The target is an HPr family phosphocarrier protein from Bacillaceae. The site in question is mostly helical, with adjoining loops and a little strand, and the binder is an antibody Fv.

Target sequence: MVKQTILLQGDYHHLKRISEIVREASKFQSEMTLYTSVFNKTINLKSILRLLSLPLQKGAEVTVVAMGTDEQEAITAVVNKL

Starting design: VH: QVQLQESGPGLVKPSETLSLTCTVSGFSSELQLWHWVRQAPGKGLEWLGVIDDQGDTDYNTPFTSRLTISVDTSKNQFSLKLSSVTAADTAVYYCAREGITDRMHWGQGTLVTVSS VL: EIVLTQSPDFQSVTPKEKVTITCRASQSAKSDLHWYQQKPDQSPKLLIKHASELDSGIPSRFSGSGSGTDFTLTINSLEAEDAATYYCQQWYNTQWTFGQGTKLEIK

Co-folded model of the target and the binder:
């Protein structure tokens, strides 16, 4: 299991941006989740609807978690999209 | 070009379950959201709920106890079940696709009448 | 839930006039508001996305403005074919809501 806390570099409000994140996360076998203390929620990074339900804004602090055989590659790739 | 087609019984008896299927054609493998919307005769549009490819749903609050939306991605289909229907559920039912390009694709709509 | 209230409910208009329809949200929808046109026995047709972006193929006489809680659809020179019911729709969160509709008729 690897995790990384970051500040979001953009707004993830539109389906296009959300789908890019979900598509990237879905390339990996690892389970991937995102936690935000702003809403006190942990969500599946492979679910469009769950990500759209969080109004994530530039500068928001989030914690990304990856767990699986490709967890390091997964977290690096997904964090670079965030 | 993406096309959506609603199908199901046009007449449903009170207290029974309304069941509809939306079949999507011309579809790419892109991620999207699938919505159900209805419109009672002479009335406005009413959003019922949404489902994603993972099967996660979000329902309009008045319908949470009666509504089930499901998806079968292998068949390019998603469906609606609305239980315990009354005459107030008589409406044209639309399926709609919210795509990656912010384009909305709507089905033609199908009238479902709830009557004895 | 974000409640959308349109004004007016109904308007009878002369061709070539400027028409303004408003949509007020009960709480901020930022710019996540669409406008639809619906003619009898037809599916809704997207006109304006993201409060102000004209959808592909929509005539330039249509425009949208606003953000937050106050939004406006404008038809700068009404054509006879614009007789329809118009809806605002918010999608700021995953739960869509629609305004009650504004019916335009030609005098």
């Amino acid at each position: 299991m690897v995790k990384q806390t970051i500040l979001l570099q953009g707004d993830y409000h539109h389906l296009k941006r959300i789908s890019e994140i979900v598509r990237e996360a879905s390339k990996f076998q690892s389970e991937m989740t995102l936690y935000t203390s702003v809403f006190n929620k942990t969500i599946n990074l492979k679910s469009i609807l769950r990500l759209l339900s969080l109004p994530l804004q530039k500068g928001a602090e989030v914690t990304v978690v990856a767990m699986g055989t490709d967890e390091q590659e997964a977290i690096t790739a997904v964090v670079n999209k965030l | 070009q993406v096309q959506l087609q609603e199908s199901g019984p046009g007449l449903v008896k009170p207290s029974e379950t309304l069941s509809l299927t939306c079949t999507v054609s011309g579809f790419s493998s892109e991620l999207q959201l699938w919505h159900w919307v209805r419109q009672a005769p002479g009335k406005g549009l009413e959003w019922l709920g949404v489902i994603d490819d993972q099967g996660d749903t979000d329902y309009n609050t008045p319908f949470t106890s009666r509504l089930t939306i499901s998806v079968d991605t292998s068949k390019n289909q998603f469906s609606l079940k609305l239980s315990s229907v009354t005459a107030a559920d008589t409406a044209v039912y639309y399926c709609a696709r919210e795509g990656i390009t912010d384009r909305m694709h709507w089905g033609q709509g199908t009238l479902v009448t709830v009557s004895s | 839930e974000i409640v959308l209230t349109q004004s007016p409910d109904f308007q009878s208009v002369t061709p070539k006039e400027k028409v303004t329809i408003t949509c007020r949200a009960s709480q901020s929808a930022k710019s996540d508001l669409h406008w639809y046109q619906q003619k009898p026995d037809q599916s809704p047709k997207l006109l304006i996305k993201h409060a102000s972006e004209l959808d592909s193929g929509i005539p330039s006489r249509f425009s949208g403005s606003g953000s937050g809680t106050d939004f406006t659809l404008t038809i700068n020179s009404l054509e006879a074919e614009d007789a329809a019911t118009y809806y605002c729709q918010q999608w700021y969160n995953t739960q869509w809501t629609f305004g009650q509709g504004t019916k335009l008729e030609i005098k």

One side of the site runs from His13 to Ser26, the other from Asn44 to Ser53. Binder residues are marked VH or VL throughout, and unmarked residues belong to the target. Numbering is sequential along each chain and follows no antibody scheme. All structures and outcomes here are computed, not measured. Each mutant is made from, and compared with, the working design, meaning the best so far.

## VH position 54

Is predicted binding lost with VH Q54E?

No, it's preserved. In CDR-H2, VH Gln54 rests against Lys46 and Ser47, and glutamate, with much the same length and shape, does likewise. The added negative charge brings no evident benefit despite the nearby lysine. The starting design remains the working design.

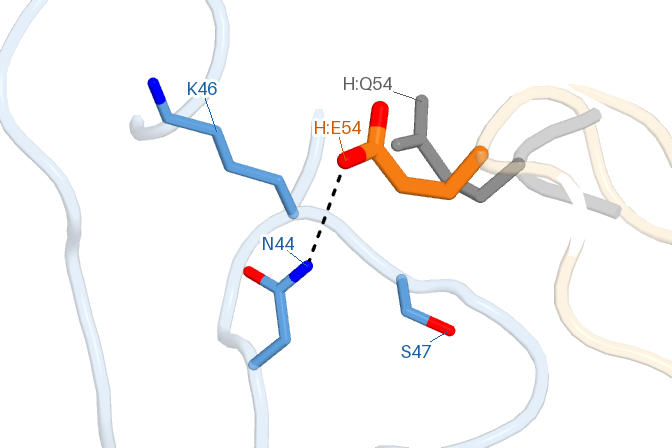
VH Q54E, with the old side chain in gray, the new one in orange, and target Asn44, Lys46 and Ser47 in blue. In every panel, a dashed line is a polar contact in that particular model; the description keeps to bonds found in a majority of the models.

## VH positions 33, 52 and 102

Would you expect VH L33Y+D52I+D102E to loosen this binder's hold on the target?

Yes, the modelled hold loosens greatly, and the mutant is dropped. Beforehand, VH Leu33 in CDR-H1 lies against Ile48 and Leu49, VH Asp52 in CDR-H2 hydrogen-bonds to Ser47 and the Leu49 backbone, and VH Asp102 in CDR-H3 grazes Leu15. The mutant cannot be placed reliably on the target. Isoleucine cannot supply those side-chain hydrogen bonds and tyrosine may crowd the hydrophobic patch, but their effects cannot be separated.

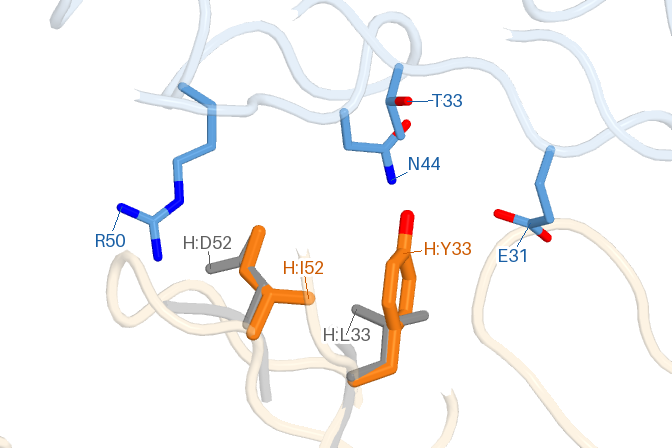
VH L33Y+D52I with target Glu31, Thr33, Asn44 and Arg50, the old binder overlaid on the new pose.

## VL position 92

True or false: VL Y92D makes the Fv a weaker binder of the target.

False, it is predicted to become stronger. Neither tyrosine nor aspartate at this CDR-L3 position keeps a consistent contact with the target, so the contacts do not explain the gain. VL Y92D enters the working design.

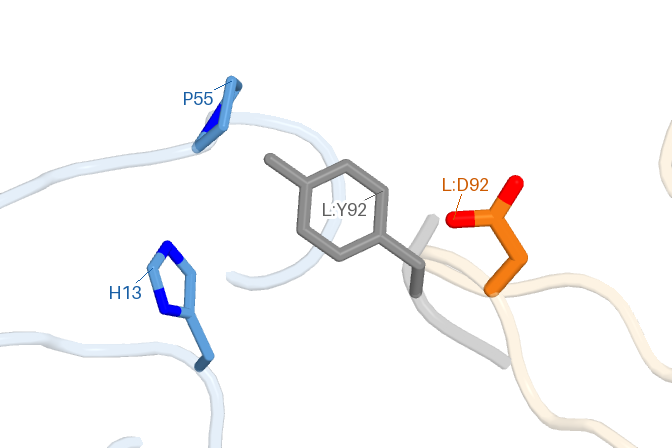
VL Y92D with target His13 and Pro55.

## VH positions 31 and 100

Does VH L31N+I100F favour binding or disfavour it?

Neither, the prediction suggests. In CDR-H1, VH Leu31 touches Ser19, Val22, Arg23 and Ile48, while asparagine keeps only Val22 and Ile48. In CDR-H3, VH Ile100 meets Ser19, and the larger phenylalanine reaches Arg23 too. One loop may make up for what the other gives away. Neither substitution is kept.

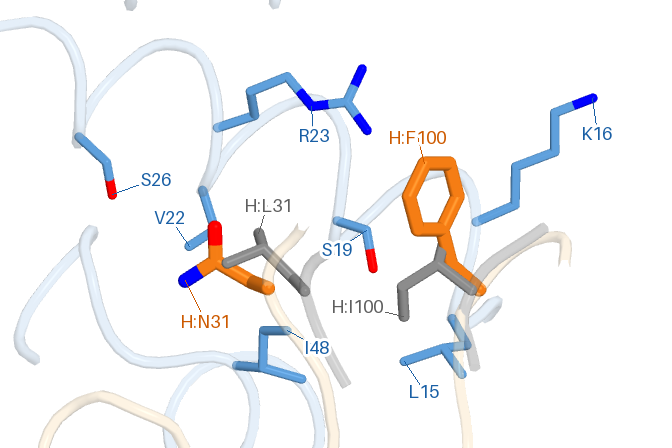
VH L31N+I100F with target residues including Ser19, Val22, Arg23 and Ile48.

## VH positions 54 and 56

How does VH Q54D+D56W bear on binding, favourably or unfavourably?

Very unfavourably, as computed, and the pair is discarded. In the working design, VH Gln54 lies along Lys46 and Ser47, while VH Asp56 hydrogen-bonds to Ser47 and leans on Arg50. No dependable arrangement emerges for the mutant. Shortening one side chain while greatly enlarging another may spoil the fit of CDR-H2, though this mutant cannot apportion the blame.

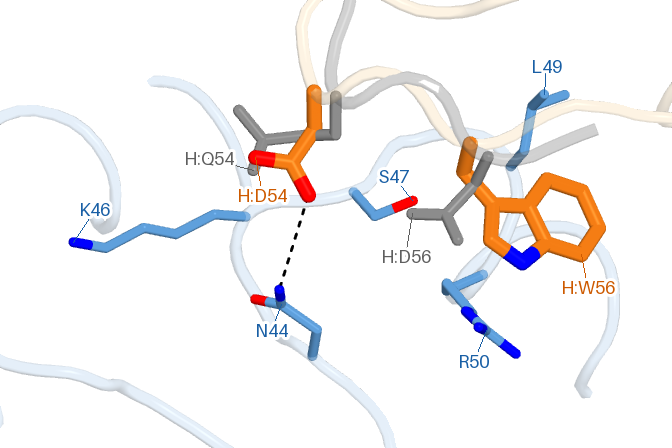
VH Q54D+D56W with target Asn44, Lys46, Ser47, Leu49 and Arg50.

## VH positions 52 and 56

Is the VH D52L+D56Q mutant predicted to bind the target more strongly?

No, it appears to bind far more weakly, and its position on the target is uncertain. Both original aspartates hydrogen-bond to Ser47, and VH Asp52 also bonds to the backbone of Ile48 and Leu49. A carboxylate suits such a cluster of hydroxyl and backbone donors, whereas a leucine side chain accepts no hydrogen bonds. That is a plausible cause, though the glutamine may contribute. The working design stands.

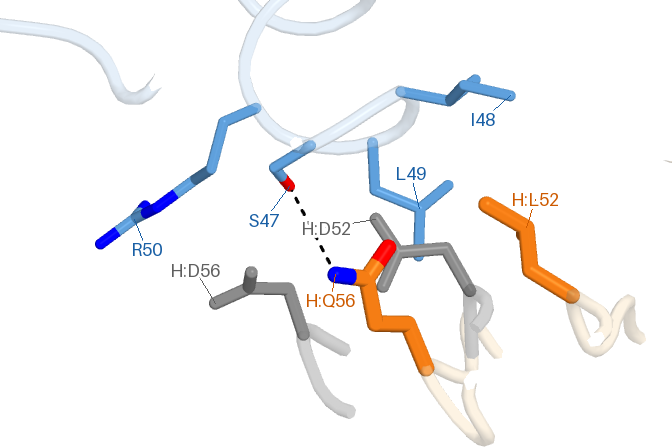
VH D52L+D56Q with target Ser47, Ile48, Leu49 and Arg50.

## VL positions 32 and 91

Is binding lost with VL D32E+W91H?

No, it's preserved in the model. VL Asp32 in CDR-L1 has no lasting contact, and the longer glutamate only brushes His14. VL Trp91 in CDR-L3 touches Leu52, a contact that histidine gives up. This suggests that the tryptophan's packing is not essential in this design. The pair is not carried forward.

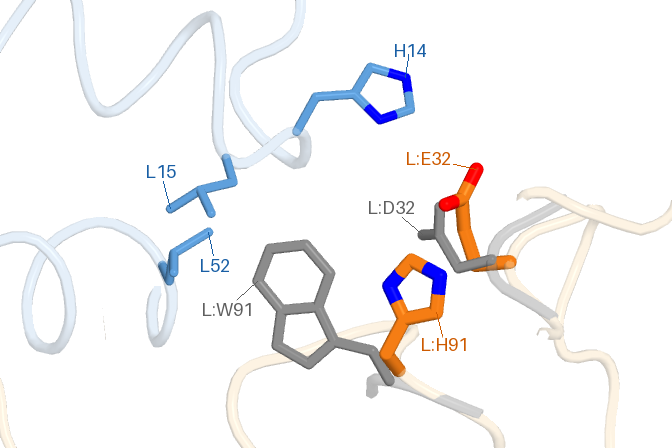
VL D32E+W91H with target His14, Leu15 and Leu52.

## VH positions 31 and 56

Would you expect VH L31P+D56Y to loosen the binder's hold?

No, it tightens the predicted hold, and both substitutions join the working design. VH Pro31 keeps the leucine's contacts with Val22, Arg23 and Ile48 but leaves Ser19. VH Tyr56 gives up the aspartate's hydrogen bond to Ser47 and spreads across Asn44, Ser47, Leu49 and Arg50.

Nearby, VH Glu30 gains a salt bridge to Arg23 and VH Asp52 settles against Ser47, while the VH Thr57 backbone loses its hydrogen bond to Arg50. Broad aromatic packing and a stiffer CDR-H1 could each help, but neither substitution is tested alone.

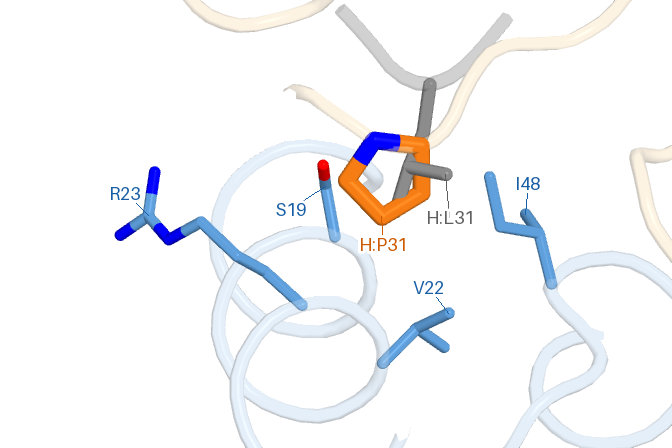
VH L31P with target Ser19, Val22, Arg23 and Ile48.

## VL position 30

True or false: VL K30D makes this a weaker binder.

False; its computed binding barely shifts. Neither lysine nor aspartate at this CDR-L1 position stays in touch with the target, which probably explains why reversing the charge matters so little. The working design keeps VL Lys30.

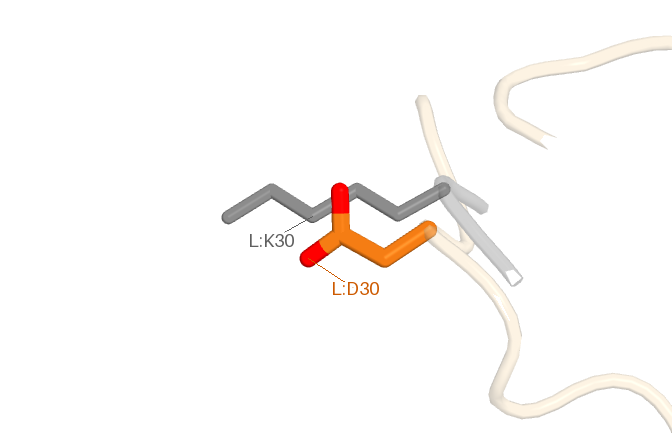
VL K30D, with no target residue near enough to be drawn.

## VH positions 100 and 102

Does VH I100T+D102L favour binding or disfavour it?

Neither, it seems from the model. VH Ile100 covers Leu15, Lys16 and Ser19, while the smaller threonine meets only Ser19. VH position 102 makes no sustained contact as either aspartate or leucine, and elsewhere VL Trp91 picks up Leu52. The working design is unchanged.

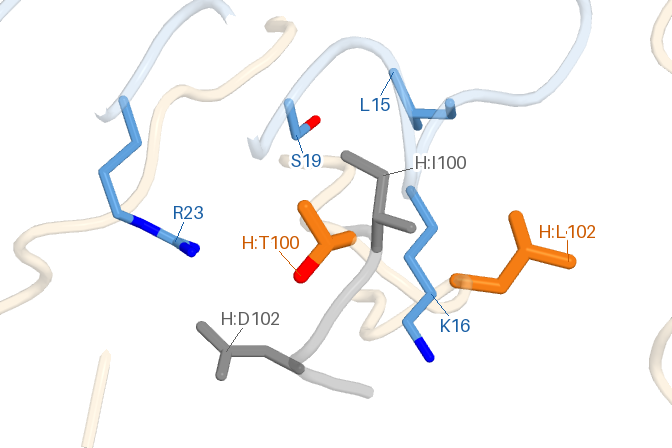
VH I100T+D102L with target Leu15, Lys16, Ser19 and Arg23.

## VH position 100

What does VH I100T do on its own, favour binding or disfavour it?

It is predicted to do neither, and is not adopted. Threonine again keeps Ser19 and lets go of Leu15 and Lys16. The isoleucine's extra hydrophobic contact therefore seems to be worth little in this setting.

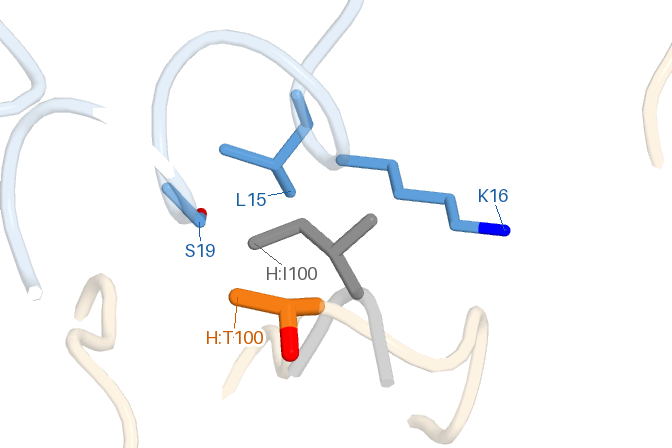
VH I100T with target Leu15, Lys16 and Ser19.

## VH positions 98, 100 and 102

Is the VH E98L+I100T+D102L mutant predicted to bind more strongly?

Yes, it appears to, and it becomes the working design. VH Leu98 lies against Leu15 as the glutamate does, but offers it a nonpolar partner. VH Leu102 now engages Leu15 and Lys16. VH Thr100 leaves those residues, sits against Ser19, Arg23 and Ile48, and hydrogen-bonds to Arg23 through its own backbone.

The changes spread beyond CDR-H3. VL Lys30 meets His14, and VL Asp92 hydrogen-bonds to it. VH Pro31 trades Arg23 and Ile48 for Ser26, and the VH Glu30 salt bridge goes. Since VH I100T+D102L is neutral, VH E98L makes the difference in this combination, perhaps because removing a charge beside Leu15 lets the loop seat better. Whether it would help alone is unknown.

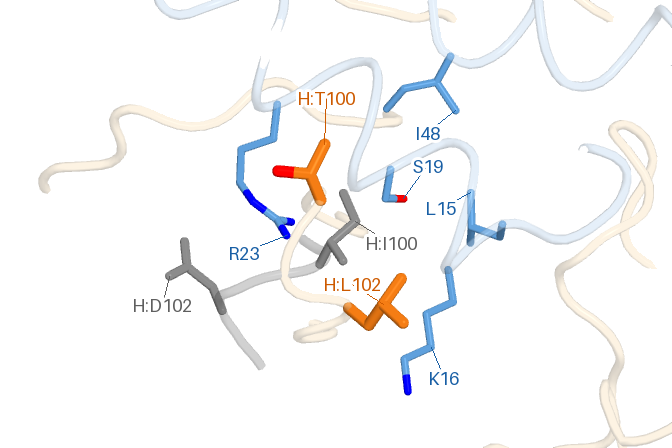
VH I100T+D102L with target Leu15, Lys16, Ser19, Arg23 and Ile48, the old binder overlaid on the new pose.

## VH positions 57 and 100

Is binding lost with VH T57A+T100L?

Yes, predicted binding declines, so the pair is set aside. VH position 57 in CDR-H2 only skims Leu49 with either side chain. VH Leu100 retains the threonine's packing partners but loses the backbone hydrogen bond to Arg23. VH Tyr56 also comes off Leu49, and VL Lys30 and VL Asp92 lose their packing and hydrogen bond, respectively, with His14. A new bond from VH Asp52 to the Ile48 backbone apparently does not compensate.

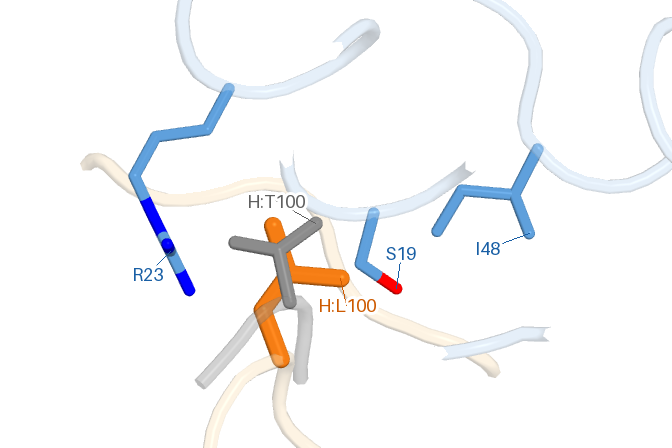
VH T100L with target Ser19, Arg23 and Ile48.

## VL position 92 again

Would you expect VL D92I to loosen the hold on the target?

Yes, the computed hold loosens. In the working design, VL Asp92 rests on His14 and hydrogen-bonds both to it and to the Leu15 backbone. Isoleucine makes no stable contact there. VL Lys30 also leaves His14 and VH Thr100 stops packing against Arg23, although VH Pro31 gains Arg23 and VH Leu33 gains Leu15. This edge of the site seems to want a hydrogen-bond acceptor, and the aspartate stays.

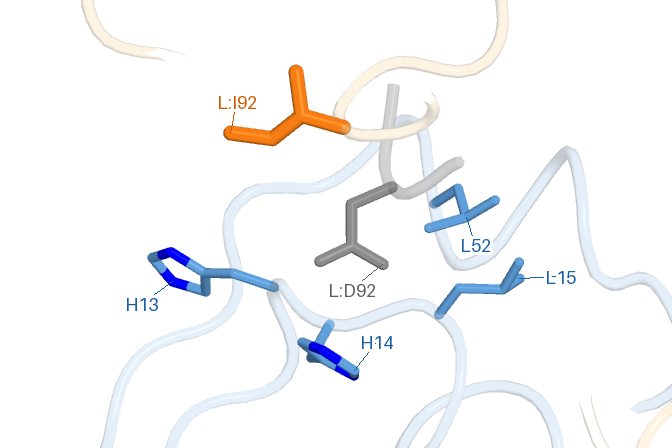
VL D92I with target His13, His14, Leu15 and Leu52.

## VH position 100 again

True or false: VH T100L alone makes the Fv a weaker binder.

True, it is predicted to become weaker, and the threonine is retained. Leucine still touches Ser19 and Arg23 but loses Ile48 and the backbone hydrogen bond to Arg23. VH Leu102 parts from Lys16, and the same VL contacts with His14 disappear as with VH T57A+T100L. VH Leu33 gains Leu15 and VH Asp52 bonds to the Ile48 backbone.

Isoleucine and phenylalanine are tolerated at VH position 100 in earlier designs, so bulk is probably a problem only with CDR-H3 seated as it now is.

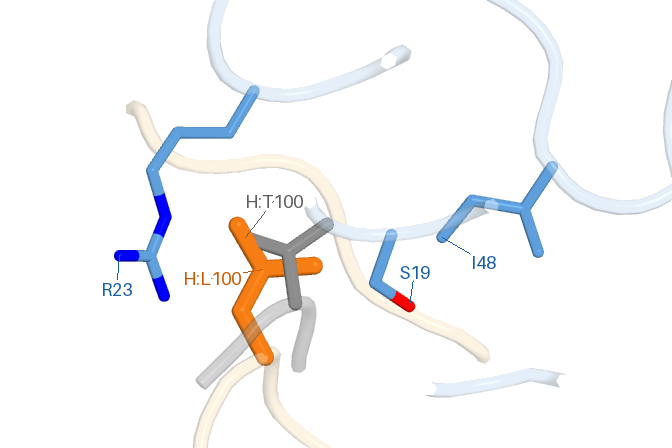
VH T100L with target Ser19, Arg23 and Ile48.

## VH position 54 again

Does VH Q54D favour binding or disfavour it?

It strongly disfavours modelled binding and is not kept. VH Gln54 here hydrogen-bonds to Asn44 and lies against Lys46 and Ser47, whereas aspartate scarcely reaches Asn44 and Ser47. VH Asp52 and VH Tyr56 both lose their packing against Ser47, and the former loses its bond to the Leu49 backbone.

Glutamate is tolerated here in the starting design, so shorter reach is a likelier cause than charge alone. This substitution may also account for some of the predicted loss with VH Q54D+D56W.

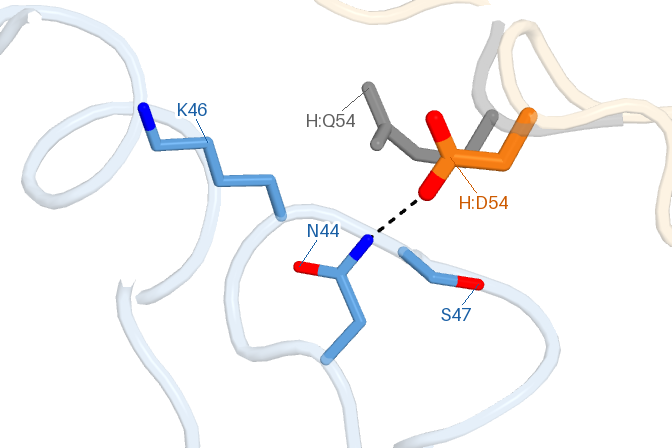
VH Q54D with target Asn44, Lys46 and Ser47.

## VH positions 52 and 102

Is VH D52S+L102I favourable or unfavourable for binding?

It is predicted to be highly unfavourable, and the working design stays as it is. VH Asp52 bonds to Ser47 and the Leu49 backbone, and VH Leu102 covers Leu15 and Lys16, but the mutant gives no trustworthy structure for comparison. Serine may be too short to replace the carboxylate, and isoleucine's different branching may also matter.

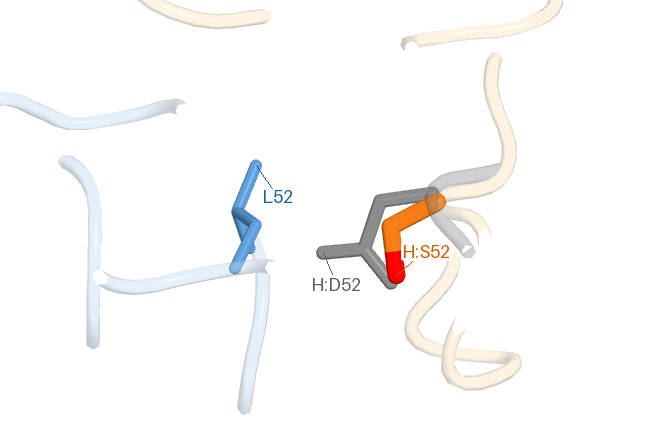
VH D52S with target Leu52, the old binder overlaid on the new pose.

## The resulting design

Which design comes out best?

It is the one carrying VH L31P+D56Y+E98L+I100T+D102L and VL Y92D. It is predicted to bind far better than the starting design, and its interface is modelled with confidence.

Final design: VH: QVQLQESGPGLVKPSETLSLTCTVSGFSSEPQLWHWVRQAPGKGLEWLGVIDDQGYTDYNTPFTSRLTISVDTSKNQFSLKLSSVTAADTAVYYCARLGTTLRMHWGQGTLVTVSS VL: EIVLTQSPDFQSVTPKEKVTITCRASQSAKSDLHWYQQKPDQSPKLLIKHASELDSGIPSRFSGSGSGTDFTLTINSLEAEDAATYYCQQWDNTQWTFGQGTKLEIK

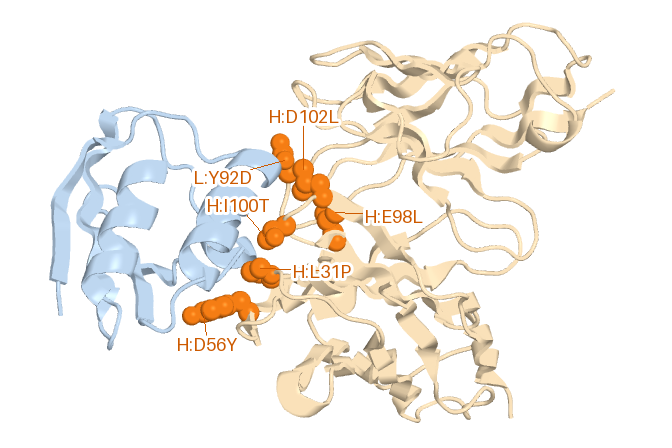
The whole final complex, with the target in pale blue, the binder in pale orange, and side chains that differ from the start as orange spheres.

What does this target want from a binder?

Around Ser47, the predictions favour precisely placed polar groups: an aspartate at VH 52 to bond with Ser47 and the Leu49 backbone, and a side chain of glutamine's length at VH 54. Beside these they favour nonpolar cover for Leu49, supplied by VH Leu33, VH Val50 and the ring of VH Tyr56, with VL Thr94 alongside. VH Pro31, which arrives together with that tyrosine, covers Val22 and Ser26.

Around Leu15, they favour leucines at VH 98 and VH 102 combined with a compact threonine at VH 100. With that CDR-H3, an aspartate at VL 92 secures His14 and the Leu15 backbone.

The predictions argue against aspartate at VH 54 and, in the final setting, against leucine at VH 100 or isoleucine at VL 92. Replacing VH Asp52 also looks risky: every mutant that does so fares far worse, although each carries at least one other substitution.